The target was the SET domain of the histone-lysine N-methyltransferase SETD7 from Halocynthia roretzi: ELVYAAPSKIPNAGEGLYAKCDVDQDTVMAFYNGVRLKQDEVENRDWSQNSNTISLTDDIAIDVPEEYVSTDNYCASLGHKVNHSFDPNCRYDIYQHPRFGFIKCVRTIRGVSEGDELTVHYT

The starting binder was an antibody Fv: VH: QVELVQSGAEVKKPGESLKISCKGSGYNFNDYLIGWVRQAPGKGLEWMGEIYPERSESEYSPSFQGQVTISADKSISTAYLQWSSLKASDTAMYYCARGSKPIPGAPYWGQGTLVTVSS VL: DIALTQPASVSGSPGQSITISCTGTSSDTRYFNFVSWYQQHPGKAPKLMIYEASQRPSGVSNRFSGSKSGNTASLTISGLQAEDEADYYCSSDAGSKGLLVFGGGTKLTVL

Predicted complex (target, then binder):
């Protein structure tokens, strides 16, 4: 495991995702996985449920249910903990997972040192 | 259903200030970037900048840095583009657009706000 | 130095195929990997036709296809129809800070 969750260094951002060690560019650091929902379902439900929902395709979203947002309750992937930055060190990318199939990941776009907070441009 | 609704057309004189709006509905407004795009008459699309409403953080294209201000009001799910002193060259159509993170590109666009600046 | 270059215009006859190119000059090719294409009819907002270089959103005709090779992306329209007459823009997050960049646009005329 290359990452850990801790309070973000970004003001008012809650938890963030951090590198456990030095890693090179183009390293997959974390997966963003959860329950697959139709985009219609996401659009039609209470907006407060969508804080950890991202698009996989224009028709399918990946959701981390509220019960599993805390690292105390859900440890299968940590991609939902990554915060936005306009000067990021990671990007979201597509990943063909051997077990989970088509998912999203957090991949480094430059070298990252131990203890650095990982960030992405939310696009 | 995601929808972006922009404020109405504006006719202004050089030197006047202006603030136009883009109201988002049908989604969690704070979680997505809103970008602004200019299109001068008969010209192409130009990305001006964007805002992350959750933290009120804005980033600008180098061509527009210092020329406009991008802001948002989270309480009413609205992003803004504003000028302190308009120029005739600011005459253009202005669009807001939202991404579908993390898919690159912008599938959701406002209807546009035509700004005309003339003496 | 981040730029996307498109031809100013292209034309074709109904039923033919045409291709519009989009060439990047960015030294950081990571940001060029996620090219999108937009169609814009006069007076209308742009419509997303292709994302991630080759993917079609739901509701976009399969006559539109996209590809990428190196720093060049291509939009191909097959079975050209009068309604395809529009301006076409490529875009990428090829900027140093993940900033969005548009190509200059291509006017497609259907003769």
């Amino acid at each position: 495991e290359l990452v850990y969750a801790a309070p973000s260094k970004i003001p008012n951002a809650g938890e963030g995702l951090y590198a456990k060690c030095d890693v090179d560019q183009d390293t997959v650091m974390a997966f963003y996985n959860g329950v697959r929902l139709k985009q219609d379902e996401v659009e039609n439900r209470d907006w407060s449920q969508n804080s950890n929902t991202i698009s996989l395709t224009d028709d399918i979203a990946i959701d981390v249910p509220e019960e599993y947002v805390s690292t105390d309750n859900y440890c299968a992937s940590l991609g939902h903990k990554v915060n936005h930055s306009f000067d990021p060190n990671c990007r979201y990318d597509i990943y063909q997972h051997p077990r989970f199939g088509f998912i999203k990941c957090v991949r480094t776009i430059r070298g990252v040192s131990e203890g650095d907070e990982l960030t992405v441009h939310y696009t | 259903q995601v929808e972006l609704v922009q404020s109405g057309a504006e006719v202004k004189k050089p030197g006047e200030s202006l603030k136009i709006s883009c109201k988002g509905s049908g989604y969690n407004f704070n979680d997505y970037l809103i970008g602004w795009v200019r299109q001068a008459p008969g010209k192409g699309l130009e990305w001006m900048g964007e805002i992350y409403p959750e933290r009120s953080e804005s980033e600008y294209s180098p061509s527009f840095q210092g020329q406009v201000t991008i802001s948002a009001d989270k309480s009413i799910s609205t992003a803004y583009l504003q000028w302190s002193s308009l120029k005739a060259s600011d005459t253009a159509m202005y669009y807001c657009a939202r991404g579908s993170k993390p898919i690159p590109g912008a599938p959701y666009w406002g209807q546009g706000t035509l700004v005309t600046v003339s003496s | 130095d981040i730029a996307l270059t498109q031809p100013a215009s292209v034309s074709g006859s109904p039923g033919q195929s045409i291709t519009i190119s989009c060439t990047g000059t960015s030294s950081d090719t990571r940001y060029f990997n996620f090219v999108s294409w937009y169609q814009q009819h006069p007076g209308k907002a742009p419509k997303l036709m292709i994302y991630e270089a080759s993917q079609r959103p739901s509701g976009v005709s399969n006559r539109f296809s996209g590809s990428k090779s190196g720093n060049t992306a291509s939009l191909t329209i097959s079975g050209l129809q009068a309604e395809d007459e529009a301006d076409y823009y490529c875009s990428s997050d090829a900027g140093s800070k993940g900033l969005l960049v548009f190509g200059g646009g291509t006017k497609l005329t259907v003769l």

Numbering is sequential along each chain. Binder residues carry the prefix VH or VL, and unprefixed residues belong to the target. All structures and outcomes described here were computed, and none was measured.

The site comprised loops bearing H84, F86 and H121 to T123, strands bearing T53 to T57, Y92 and K104, and a helical stretch from Q39 to S48. In the starting model, CDR-H1 and CDR-H2 gathered around the aromatic loop residues, CDR-H3 lay against I54, S55, Y92 and Y122, and VL E52 formed a salt bridge with K104. Each mutant was made from, and compared with, the best design so far, termed the incumbent.

The mutant carrying VH L33V was predicted to outperform the starting design in binding the target. This CDR-H1 leucine had rested against H84, F86, Y122 and T123. The shorter, branched valine kept F86 and T123 and reached H121, while VL Y51 gained packing and a hydrogen bond with D58. The benefit may therefore have come from a small resettling of the Fv, and the edit was carried forward.

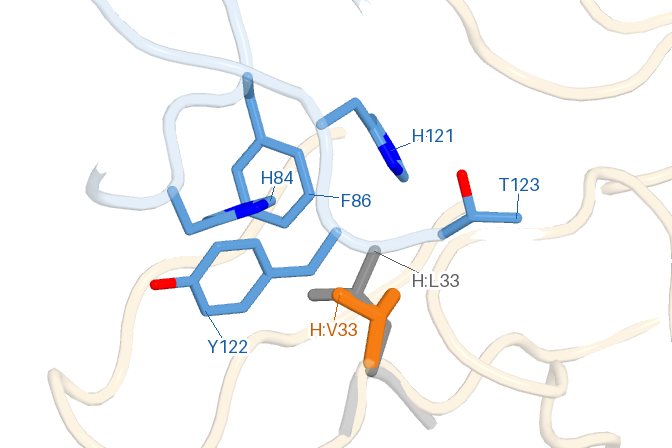
VH L33V, with the old side chain in gray, the new one in orange, and target residues H84, F86, H121, Y122 and T123 in blue. These views use one predicted model apiece and draw its polar contacts as dashes; the text counts only contacts that most of the models share.

With VH N28T/P102A/P107Q, the binder was expected to grip the target better. In CDR-H3, VH P102 had contacted I54, S55, Y92 and T123. The alanine instead lay against W47 and T53, and its backbone hydrogen-bonded to Q39 and the T53 backbone. Replacing proline frees an amide and relaxes the main chain, which plausibly allowed this arrangement. VH Q107 added a hydrogen bond to E43 where proline had made no lasting contact, while VH position 28 in CDR-H1 merely went from grazing W47 to grazing S48. VL E52 lost contact with I94. No edit could be credited alone, and all three entered the incumbent.

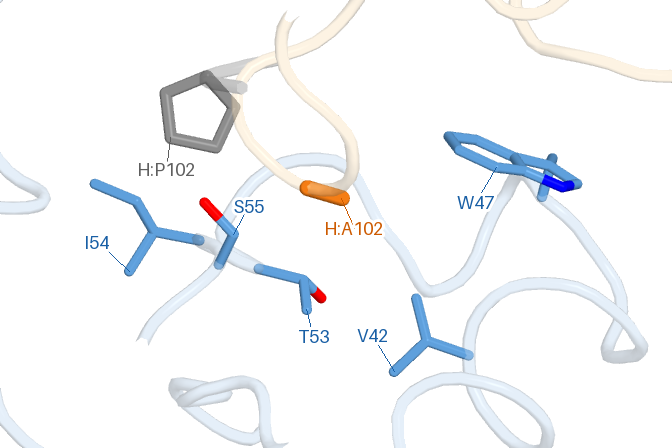
VH P102A beside V42, W47, T53, I54 and S55, with the old binder laid onto the new pose.

When VH R98Y was made, predicted binding went down. The arginine, at the base of CDR-H3, had lain against W47, whereas the tyrosine found no stable partner. A long, cationic side chain suits an electron-rich indole, and the stiffer aromatic apparently could not take its place. The incumbent was retained.

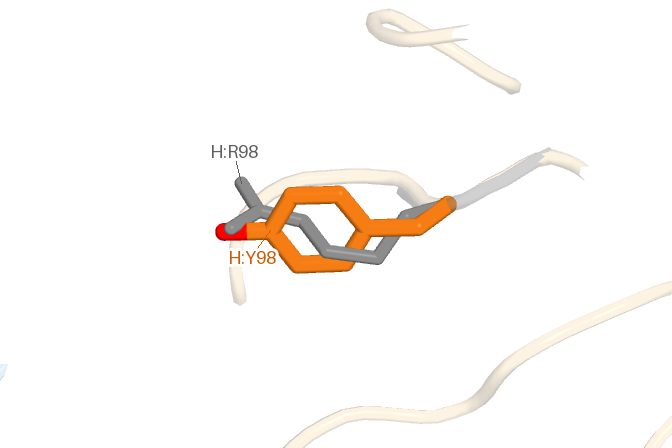
VH R98Y, with the old binder laid onto the new pose and no target residue near enough to draw.

Introducing VH R98L/I103H and VL K97I greatly lowered the computed affinity. The leucine gave up the arginine's contact with W47, although VH H103 reached that ring while keeping the isoleucine's contact with E43. In CDR-L3, VL I97 settled against P88 and I109, where the lysine had only skimmed F86, D87 and H121. VL R30 exchanged its salt bridge with D26 for a hydrogen bond to the I109 backbone, and VL R56 and VL S58 gained polar contacts. These additions evidently did not compensate, although the cost could not be assigned to one edit.

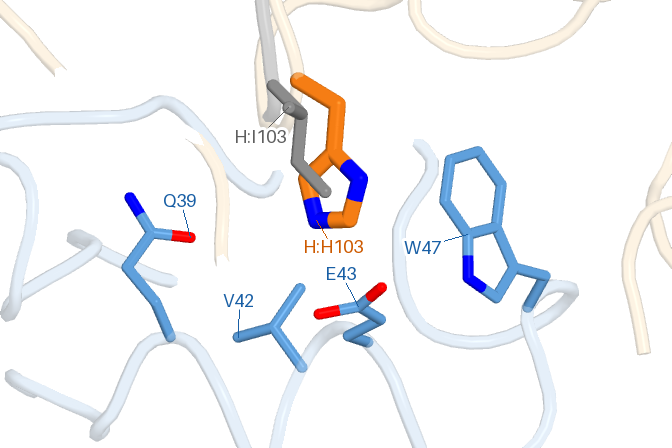
VH I103H with Q39, V42, E43 and W47.

In silico, VL R30I left affinity about the same. This CDR-L1 arginine had paired with D26 but also sat near the positive charge of R91, whereas isoleucine only brushed these residues, R107 and T108. Losing an attraction and a repulsion together may have balanced out. The edit was not kept.

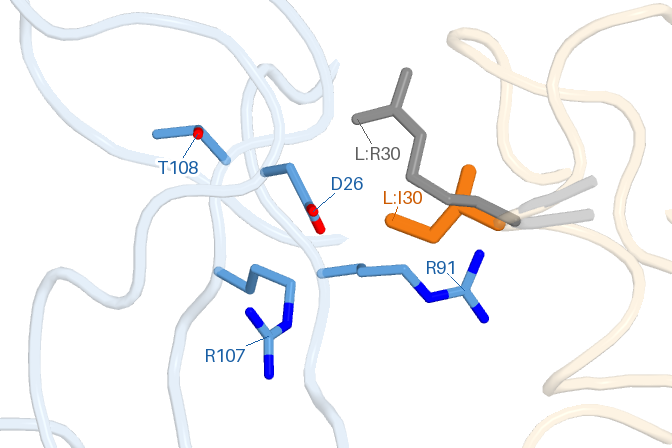
VL R30I near D26, R91, R107 and T108, with the old binder laid onto the new pose.

The mutant carrying VH Y52I matched the incumbent in predicted binding. At this CDR-H2 position, isoleucine preserved the tyrosine's packing against H84 and F86 but lost Y122. Hydrophobic bulk thus seemed sufficient without a ring or hydroxyl. The incumbent kept its tyrosine.

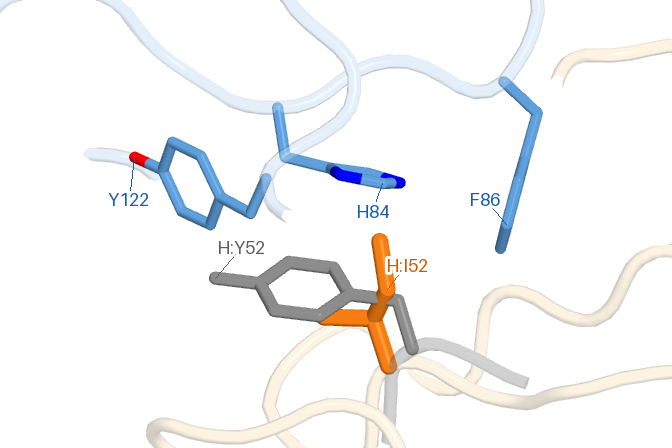
VH Y52I with H84, F86 and Y122.

With VH Y32D/V33L/A102E, the modelled grip on the target was far worse. VH Y32 had leaned on W47 and hydrogen-bonded to its backbone, and aspartate did neither. VH E102 bonded through its backbone to S55, abandoning the alanine's hold on Q39, W47 and T53. The leucine broadened contact from Y122, the valine's partner in this incumbent, to include H84, F86 and H121. Withdrawal from W47 at both newly acidic positions was a plausible cause, though neither was isolated, and the mutant was set aside.

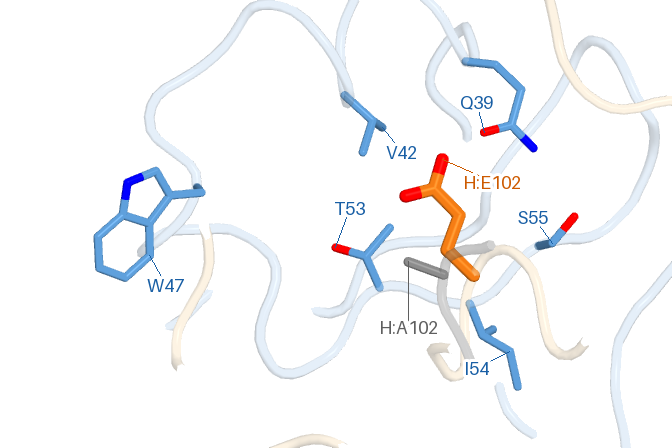
VH A102E with Q39, V42, W47, T53, I54 and S55.

When VH R98P was made, computed binding fell. Proline, like tyrosine and leucine, failed to keep the contact with W47. Gains elsewhere, including a main-chain hydrogen bond between VH K101 and Y122, did not make up the difference. This strengthened the inference that the arginine mattered through its contact with the indole.

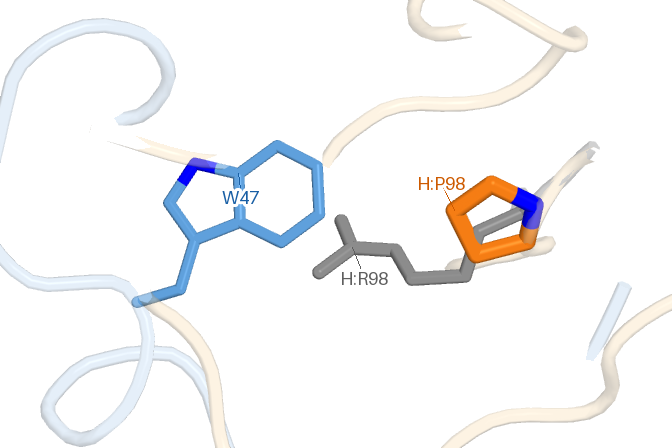
VH R98P with W47.

Introducing VH V33W/R55N/S58M sharply lowered the predicted affinity. In the incumbent, VH V33 touched Y122, VH R55 in CDR-H2 lay along I10 and hydrogen-bonded to the H84 backbone, and VH S58 grazed F86. The mutant could not be placed reliably on the target, so its contacts offered no explanation. Crowding by tryptophan and loss of the arginine's reach remained conjectures.

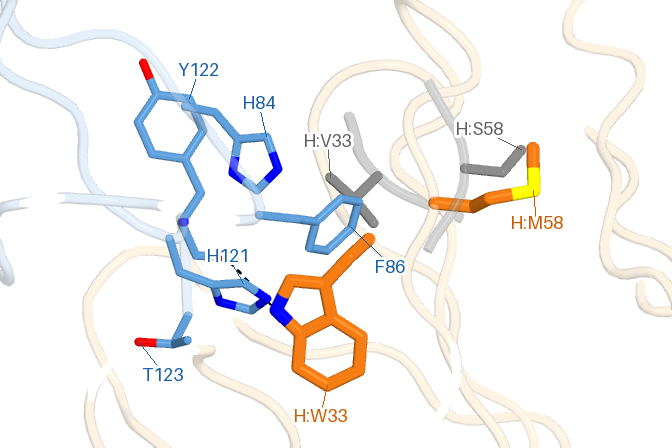
VH V33W/S58M with H84, F86, H121, Y122 and T123.

In silico, VH A102W reduced affinity by a large margin. The alanine's contacts with Q39, W47 and T53 gave way to packing and a backbone hydrogen bond with K104. Neighbouring VH K101 lost its main-chain bond to S55, and VL R30 its salt bridge with D26. The indole was probably too large for the space between helix and strand, and so displaced the loop.

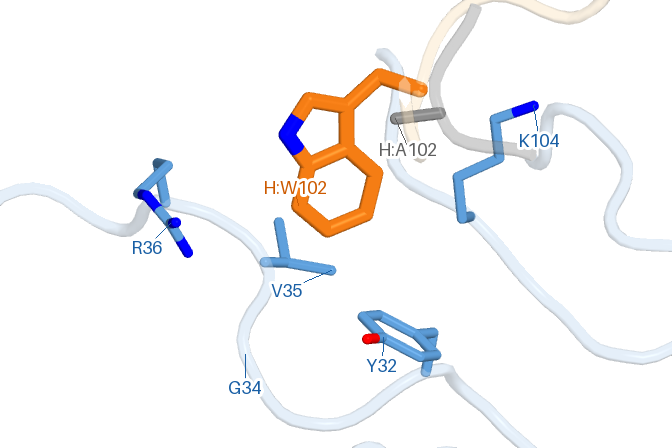
VH A102W near target residues Y32, G34, V35, R36 and K104, with the old binder laid onto the new pose.

The mutant carrying VH V33L/E54A was predicted to bind better than the incumbent. The restored leucine covered H84, F86, Y122 and T123, where valine had touched only Y122. In CDR-H2, VH E54 had been in marginal contact with N12, and alanine made no persistent contact. Fuller packing was a plausible explanation, but valine had been preferred before CDR-H3 changed. Either that preference depended on context or removing the glutamate supplied the gain. Both edits were carried forward.

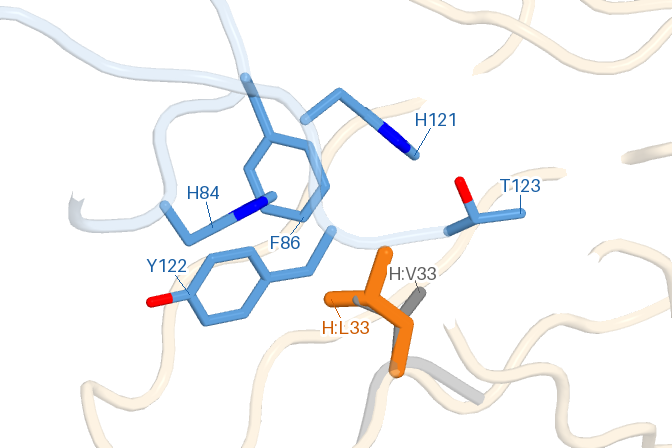
VH V33L with H84, F86, H121, Y122 and T123.

With VH A102F, the binder was expected to hold the target far less well. Phenylalanine left Q39, W47 and T53 for I54, Y92 and Y122, with backbone hydrogen bonds to K104 and T123. The pose shifted, taking VH V2 and VH Y27 off W47 and breaking the bond between VH D31 and S51. As with tryptophan, a bulky residue seemed to find new partners only at the expense of the wider interface.

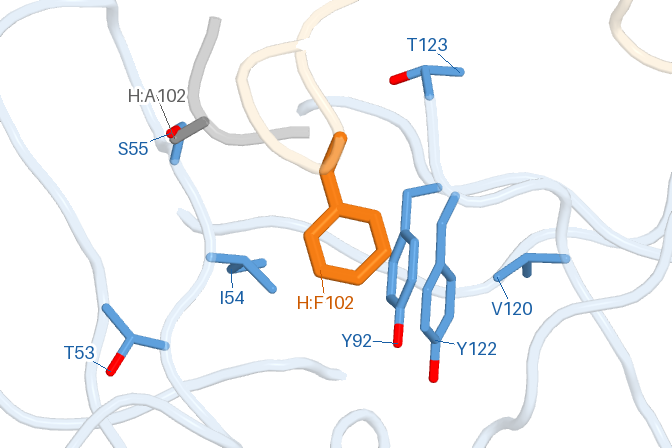
VH A102F near T53, I54, S55, Y92, Y122 and T123, with the old binder laid onto the new pose.

When VH R55Y/R98D and VL S54R were made together, predicted binding dropped steeply. The VH edits removed the arginines that had engaged I10, H84 and W47, whereas VL S54 in CDR-L2 had no regular partner. No dependable model of the complex emerged. The result agreed with the other substitutions of VH R98 but could not be attributed to that position alone.

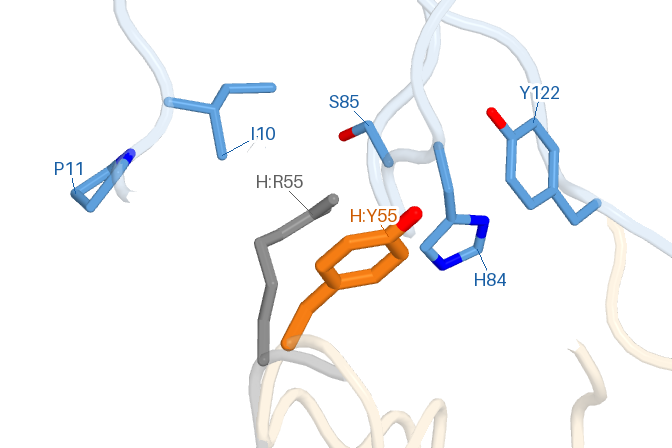
VH R55Y near I10, P11, H84, S85 and Y122, with the mutant laid onto the earlier design's pose.

Introducing VH A54K and VL Q55K kept the computed affinity about level. VH position 54 stayed clear of the target with either residue. In CDR-L2, the lysine preserved the glutamine's hydrogen bond to the L56 backbone and its contact with T57. It also reached D58 but approached the like charge of K104, and these effects may have cancelled. Neither edit was retained.

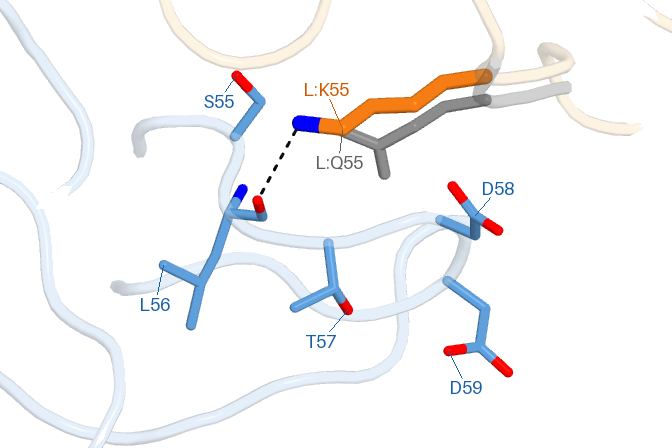
VL Q55K with S55, L56, T57, D58 and D59.

The best design overall differed from the start by VH N28T/E54A/P102A/P107Q, with VH position 33 returned to leucine. Its interface was modelled with confidence, and it was predicted to bind far better than the starting Fv.

Its sequence was: VH: QVELVQSGAEVKKPGESLKISCKGSGYTFNDYLIGWVRQAPGKGLEWMGEIYPARSESEYSPSFQGQVTISADKSISTAYLQWSSLKASDTAMYYCARGSKAIPGAQYWGQGTLVTVSS VL: DIALTQPASVSGSPGQSITISCTGTSSDTRYFNFVSWYQQHPGKAPKLMIYEASQRPSGVSNRFSGSKSGNTASLTISGLQAEDEADYYCSSDAGSKGLLVFGGGTKLTVL

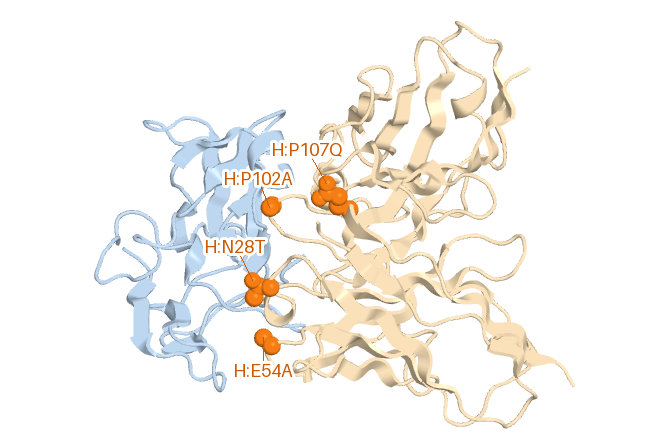
The whole final complex, with the target in pale blue, the binder in pale orange, and side chains differing from the start as orange spheres.

Taken together, the predictions favored a binder that surrounded W47 and paired its CDR-H3 backbone with T53 and S55. This called for a small residue, alanine among those tried, at VH position 102 and for arginine at VH position 98. VH V2, VH Y27, VH Y32 and VH Y108 added to the packing around W47, and the polar VH Q107 reached E43. On the loop patch around H84 and F86, the models favored a medium-sized aliphatic residue at VH position 33 and accepted tyrosine or isoleucine at VH position 52. VH R55 was replaced only in combination, so its own worth remained uncertain.

Charge changes at VL positions 30 and 55, each facing both acidic and basic target residues, brought no predicted gain. The changes to avoid were bulky and possibly acidic residues at VH position 102, replacement of VH R98, and new contacts gained at the cost of those around W47.